# Substitutions in a minibinder against a bacterial YceI-like protein

Our target is a bacterial lipid/polyisoprenoid-binding YceI-like domain-containing protein.

Here is the target sequence: MIGNFKRLFLSSILLLSASFTASSAETLILDNQHSYVLWQVSHLGFSTQSGKWYVNGTLVLDKDKPENSKVDVTIKIADIITGIPELDKHLKAKLFFDVEHFPTATFVSNKVEVLSKNSAKVYGTLTLHGISKPVTLDVTLNNVGQNPVTERMTAGFSATTTIKRSDFGINAFLPKVGDDIKITIEAEAYKADDTSKTKEDSQGTNNASKKQ

And here is the starting minibinder, 66 residues long: MSLEERMDILFAMYLFLLRRLQQAKGMPSTREIREAIREIKELMDIIFDEMAELYEQMEEERRRRQ

Nothing here is measured in the laboratory: every structure and outcome is a computational prediction.

## 1. Y14F and M44R

We begin with Y14F in the binder's first helix and M44R in its second, and this variant ranks far worse than the starting design, our reference. In the reference, Y14 rests against the target's H90 and hydrogen bonds to it, while M44 lies against the target's E86. One substitution removes a hydroxyl, and the other puts a charge on a nonpolar position. The variant cannot be placed reliably on the target, so we have no new contacts to read and no way to divide the blame.

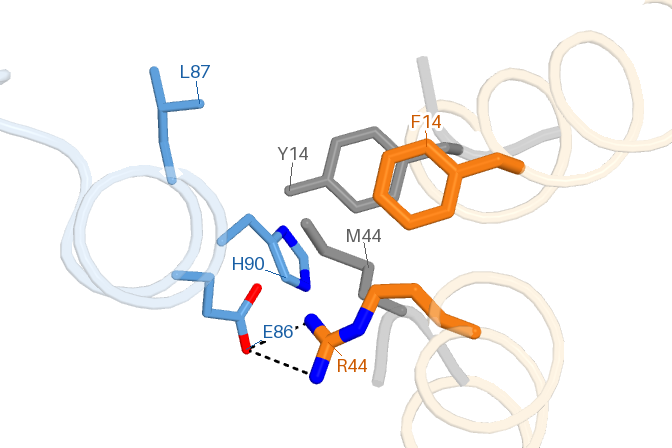
The binder's Y14F and M44R, with old side chains in gray, new ones in orange, and target residues E86, L87 and H90 in blue. Here and below, any dashes link polar atoms that lie close in one sampled model; the text goes by what most predictions agree on, which may be fewer bonds.

## 2. Q22M

Next comes Q22M, in the first helix, which ranks about level with the reference. Glutamine sits against the target's I84, and so does methionine. You might expect an isoleucine to prefer the greasier neighbor, but this position seems indifferent to the exchange. We keep Q22.

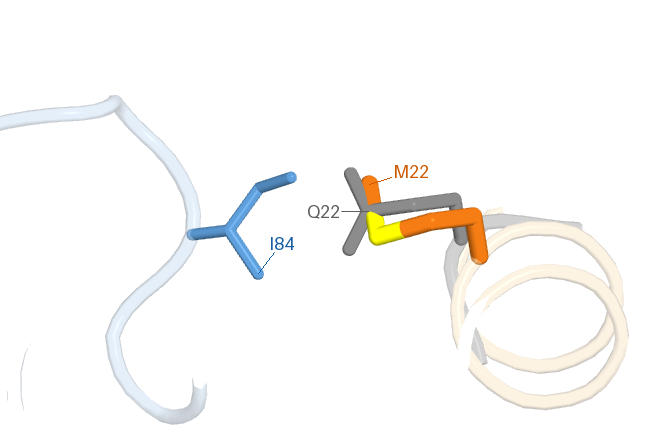
The binder's Q22M beside the target's I84.

## 3. L18I and L21K

Staying in the first helix, we take L18I together with L21K, and the pair ranks far worse. Position 18 still touches the target's I84. The lysine at 21 keeps leucine's contact with the target's E86 and even adds a salt bridge, while the binder's Q22 loses touch with I84.

Those contacts hardly account for so large a drop. Isoleucine branches close to the backbone and may fit this helix less well, but that is an inference. Notice that a new salt bridge does not guarantee a better design. The reference stands.

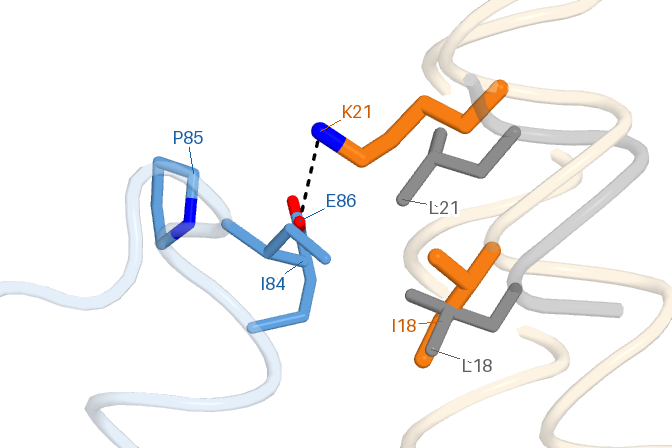
L18I and L21K on the binder, with target residues I84, P85 and E86.

## 4. Y14F and L18M

Now Y14F is paired with L18M, one turn along the same helix, and the result ranks far worse. Phenylalanine still lies against the target's H90 but has no hydroxyl for the hydrogen bond. Methionine leaves the target's I84, where leucine sits, for E86 and L87. We have lost a polar contact and moved a nonpolar one, and either could be costly. Neither substitution is kept.

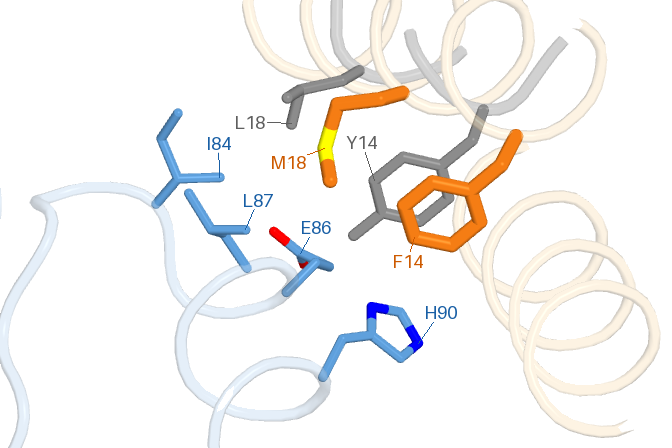
The binder's Y14F and L18M among the target's I84, E86, L87 and H90.

## 5. L21F and E56R

With L21F in the first helix and E56R in the second, the design ranks worse. Position 21 trades its contact with the target's E86 for one with I84. At 56, glutamate forms a salt bridge with the target's K94, whereas arginine finds no lasting partner. Putting a positive charge near a lysine is a plausible cost, though the bulkier ring at 21 may contribute too. We stay with the starting design.

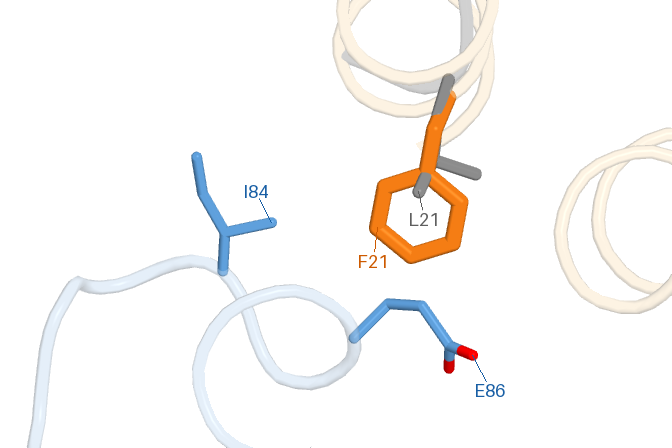
The binder's L21F, shown with target residues I84 and E86.

## 6. Y14F and A52V

This variant combines Y14F with A52V in the second helix, and it ranks far worse. Once more, the ring at 14 stays against the target's H90 without the hydrogen bond. Alanine at 52 only grazes the target's L95, and valine does little more, brushing K94 and L95. The binder's K41 also stops resting on the target's E86.

Suspicion is gathering around the missing hydroxyl, but Y14F has always had company, and valine is a poorer helix former than alanine. The reference is unchanged.

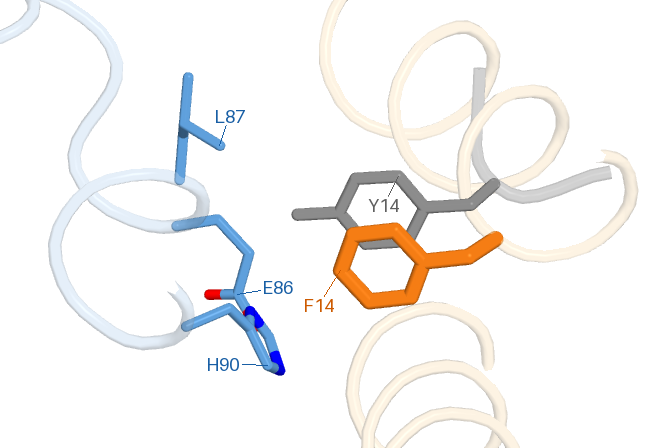
Y14F on the binder, near the target's E86, L87 and H90.

## 7. F11M

Here we have F11M alone, in the first helix, and it ranks worse. Phenylalanine lies against both F173 and K176 of the target; methionine keeps only F173. Since nothing else is substituted, we can assign the loss to this position. Perhaps a slender, flexible chain fills the space less well than the ring. F11 stays in the reference.

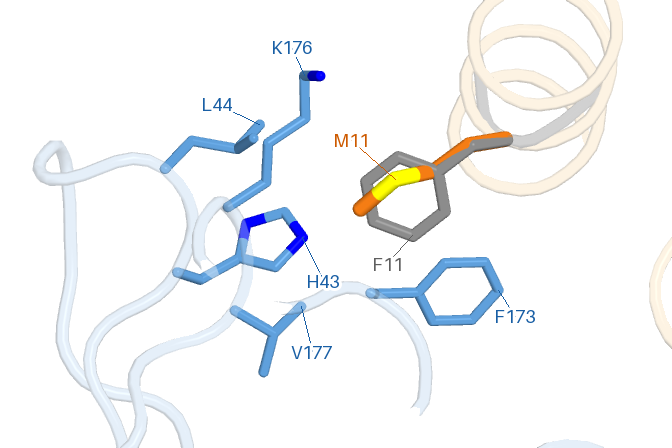
The binder's F11M with target residues H43, L44, F173, K176 and V177.

## 8. D45L

Another single substitution, D45L in the second helix, ranks far worse. The aspartate makes a salt bridge to the target's K89 and a hydrogen bond to its H90. Leucine has a broadly similar branched shape but can make neither interaction, and the prediction no longer settles on a trustworthy bound arrangement. The natural reading is that this carboxylate helps anchor the binder to the target's helix. We retain D45.

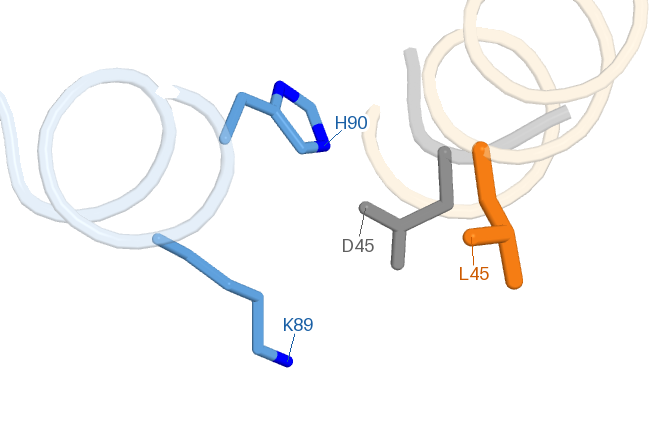
D45L on the binder, alongside the target's K89 and H90.

## 9. F11L and I33V

Put F11L in the first helix and I33V in the second, and the variant ranks about the same as the reference. Position 33 has no persistent contact with the target in either form. Leucine at 11 touches the target's F173 and gives up K176, just as methionine does.

So losing K176 is probably not the whole explanation for F11M. Side-chain shape may matter, or I33V may compensate; the contacts cannot tell us. Neither substitution is adopted.

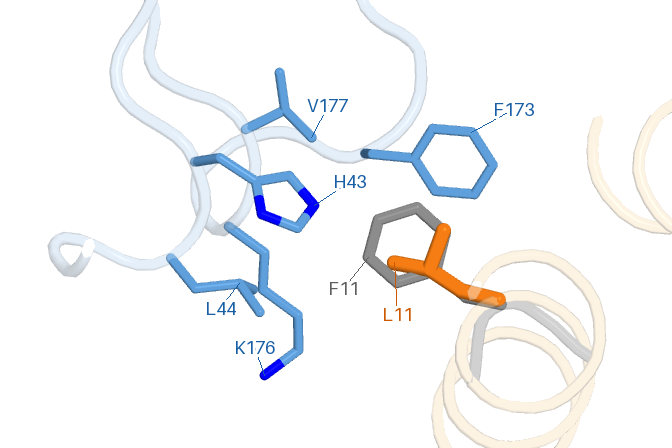
The binder's F11L amid the target's H43, L44, F173, K176 and V177.

## 10. F11 retained, F48A

The substitution F48A, in the second helix, ranks far worse. Look at what the phenylalanine covers: H90 on the target's helix, and A93, L95 and F96 in the loop that follows. Alanine reaches only H90. The binder's M44 and M51 pick up contacts with the target's H90 and L95, respectively, but these do not rescue the design. A methyl group presumably leaves much of this largely hydrophobic patch uncovered, and we keep F48.

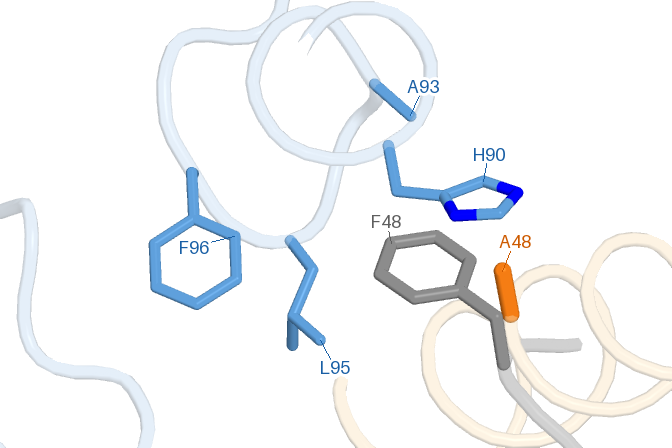
F48A on the binder, facing target residues H90, A93, L95 and F96.

## 11. F11V and K25R

Back in the first helix, F11V comes with K25R, and this variant ranks better. Valine, small as it is, maintains contact with the target's F173 and K176. At 25, lysine merely brushes the target's P85, while arginine forms a salt bridge with E86.

The surroundings shift as well. The binder's Y14 and L15 now meet the target's F173, while M7 leaves it. The binder's D8 loses its salt bridge to the target's K176, and Y55 parts from the target's A172. The gain could come from the new charge pair, from repacking around a smaller residue, or from both. This variant becomes our reference.

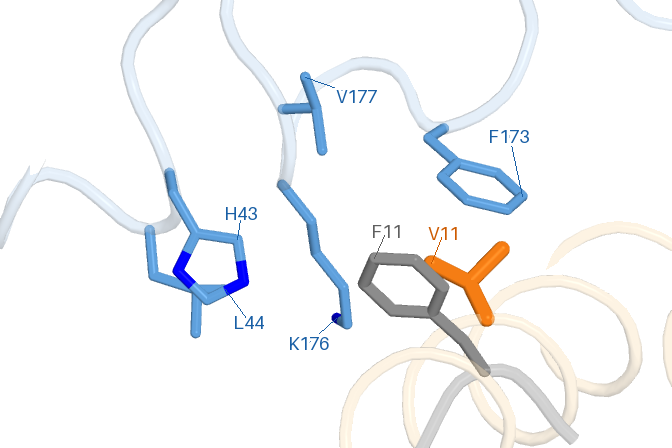
The binder's F11V, drawn with the target's H43, L44, F173, K176 and V177.

## 12. M44Q and F48L

Against that new reference, M44Q with F48L, both in the second helix, ranks far worse. Beforehand, M44 only skims the target's E86 and H90, whereas F48 spans H90, A93, L95 and F96. Afterward, there is no dependable placement to inspect. Given F48A, losing the aromatic ring is the likelier cause, although we cannot clear the glutamine. Both substitutions are dropped.

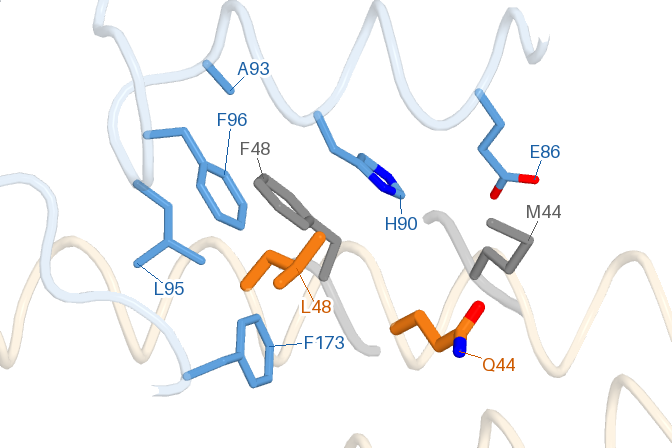
M44Q and F48L on the binder, with target residues E86, H90, A93, L95, F96 and F173.

## 13. A12D and K41I

Now consider A12D in the first helix and K41I in the second: together they rank better. Alanine at 12 hardly reaches the target's K176, but aspartate forms a salt bridge with it, and the binder's D8 recovers its own. That lysine now has acidic partners a helical turn apart, although it loses contact with the binder's V11.

At 41, lysine both touches the target's E86 and pairs with its charge; isoleucine keeps only the packing. The lost bridge may be affordable because the binder's R25 already pairs with E86. We cannot separate the two contributions, and both go into the new reference.

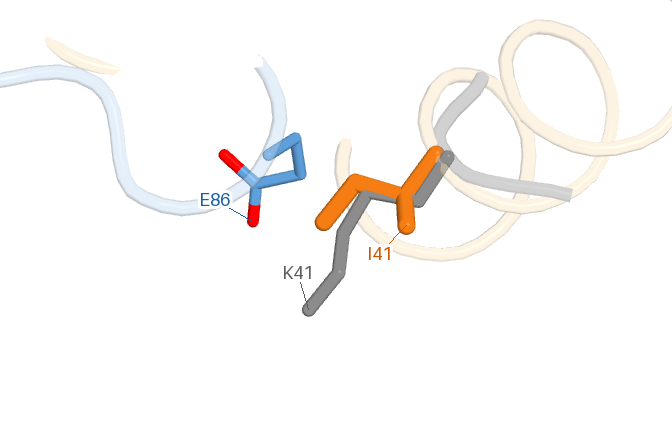
The binder's K41I next to the target's E86.

## 14. Y14E and E56L

Y14E in the first helix, combined with E56L in the second, ranks far worse. Glutamate at 14 still hydrogen bonds to the target's H90 and touches F173, but tyrosine's packing against H90 is gone. Leucine at 56 replaces a salt bridge to the target's K94 with a glancing contact. New contacts from the binder's V11 to the target's K176, and from M44 to the target's H90, do not make up the difference.

A hydrogen bond without the ring may be insufficient at 14, though the loss at 56 could also matter. The reference holds.

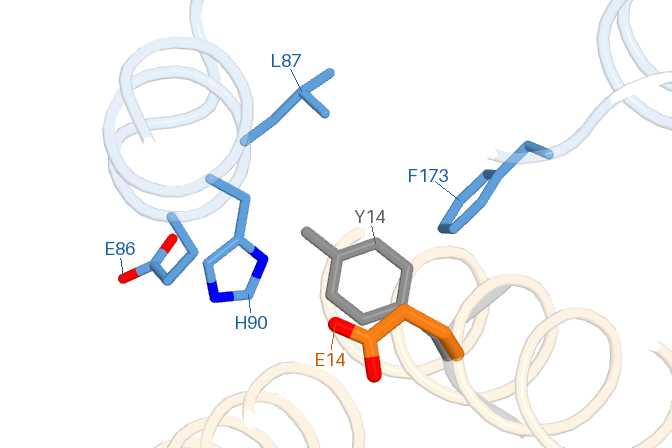
Y14E on the binder, with the target's E86, L87, H90 and F173.

## 15. M51Y

On its own, M51Y in the second helix ranks better. Methionine touches only the target's F173. Tyrosine spreads across L95, A172 and F173, and hydrogen bonds to the backbone of F173. Elsewhere, the binder's V11 regains the target's K176 and A52 settles against the target's L95, while L15 moves off the target's F173.

Here the credit belongs to one substitution. Tyrosine probably suits the site because its ring spans two target loops while its hydroxyl finds a backbone partner. We carry it forward.

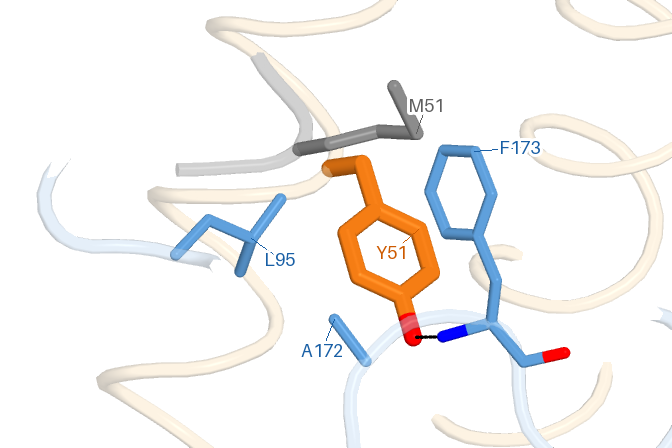
The binder's M51Y beside target residues L95, A172 and F173.

## 16. Y14F and I41V

With Y14F in the first helix and I41V in the second, the design ranks worse than the updated reference. Phenylalanine preserves the packing against the target's H90 and F173 but loses the hydrogen bond to H90. Valine, like isoleucine, touches the target's E86, and the binder's M44 gains contact with the target's H90. The missing hydroxyl is again the most visible loss, though the smaller residue at 41 may play a part. We keep Y14 and I41.

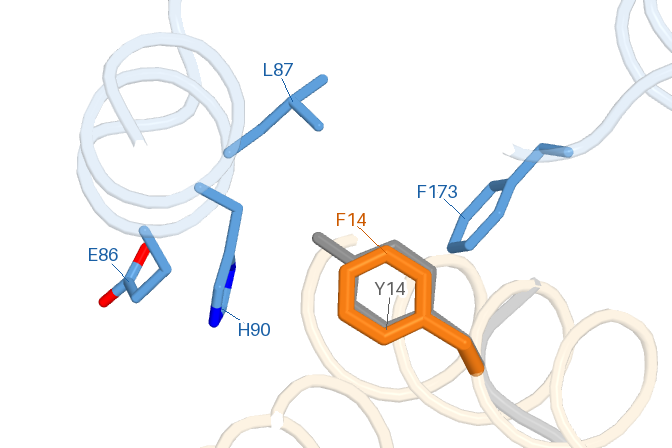
The binder's Y14F, seen with target residues E86, L87, H90 and F173.

## The resulting design and what this target wants

The best design overall is variant 15, which carries F11V, A12D, K25R, K41I and M51Y. It ranks far better than the start, and its interface is predicted with confidence.

Here is its sequence: MSLEERMDILVDMYLFLLRRLQQARGMPSTREIREAIREIIELMDIIFDEYAELYEQMEEERRRRQ

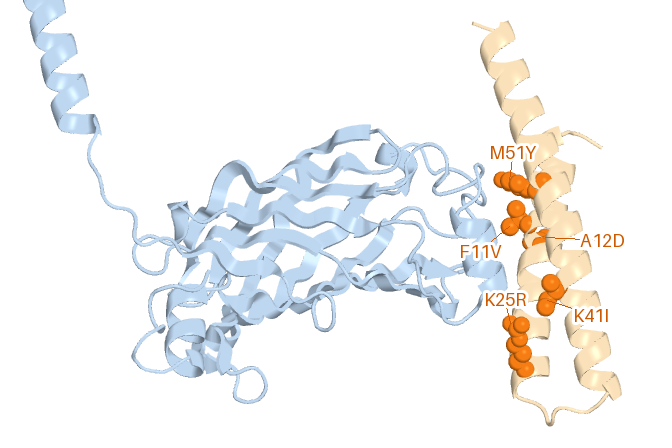
The whole final complex, with the target in pale blue, the binder in pale orange, and side chains that differ from the start as orange spheres.

So what do the predictions favor? The clearest evidence concerns the binder's second helix: aspartate at 45 for the target's K89 and H90, phenylalanine at 48 for the patch from H90 to F96, and tyrosine at 51 to reach L95, A172 and F173. In the first helix, tyrosine at 14 appears to offer the target's H90 both a ring and a hydroxyl. Every variant replacing it ranks worse, although none replaces it alone.

Around that core, the favored design matches charges, with D8 and D12 facing the target's K176 and R25 facing its E86. It has compact nonpolar residues at 11 and 41 and retains leucines at 18 and 21, near the target's I84 and E86. Support for these choices comes mostly from paired substitutions, so hold them more loosely.

The predictions argue against shrinking the binder's F48, making D45 nonpolar, stripping Y14 of its ring or hydroxyl, or putting methionine at 11, and they suggest caution in replacing E56. Above all, they favor preserving the aromatic and polar contacts around the target's H90 while extending the fit toward its F173 and K176.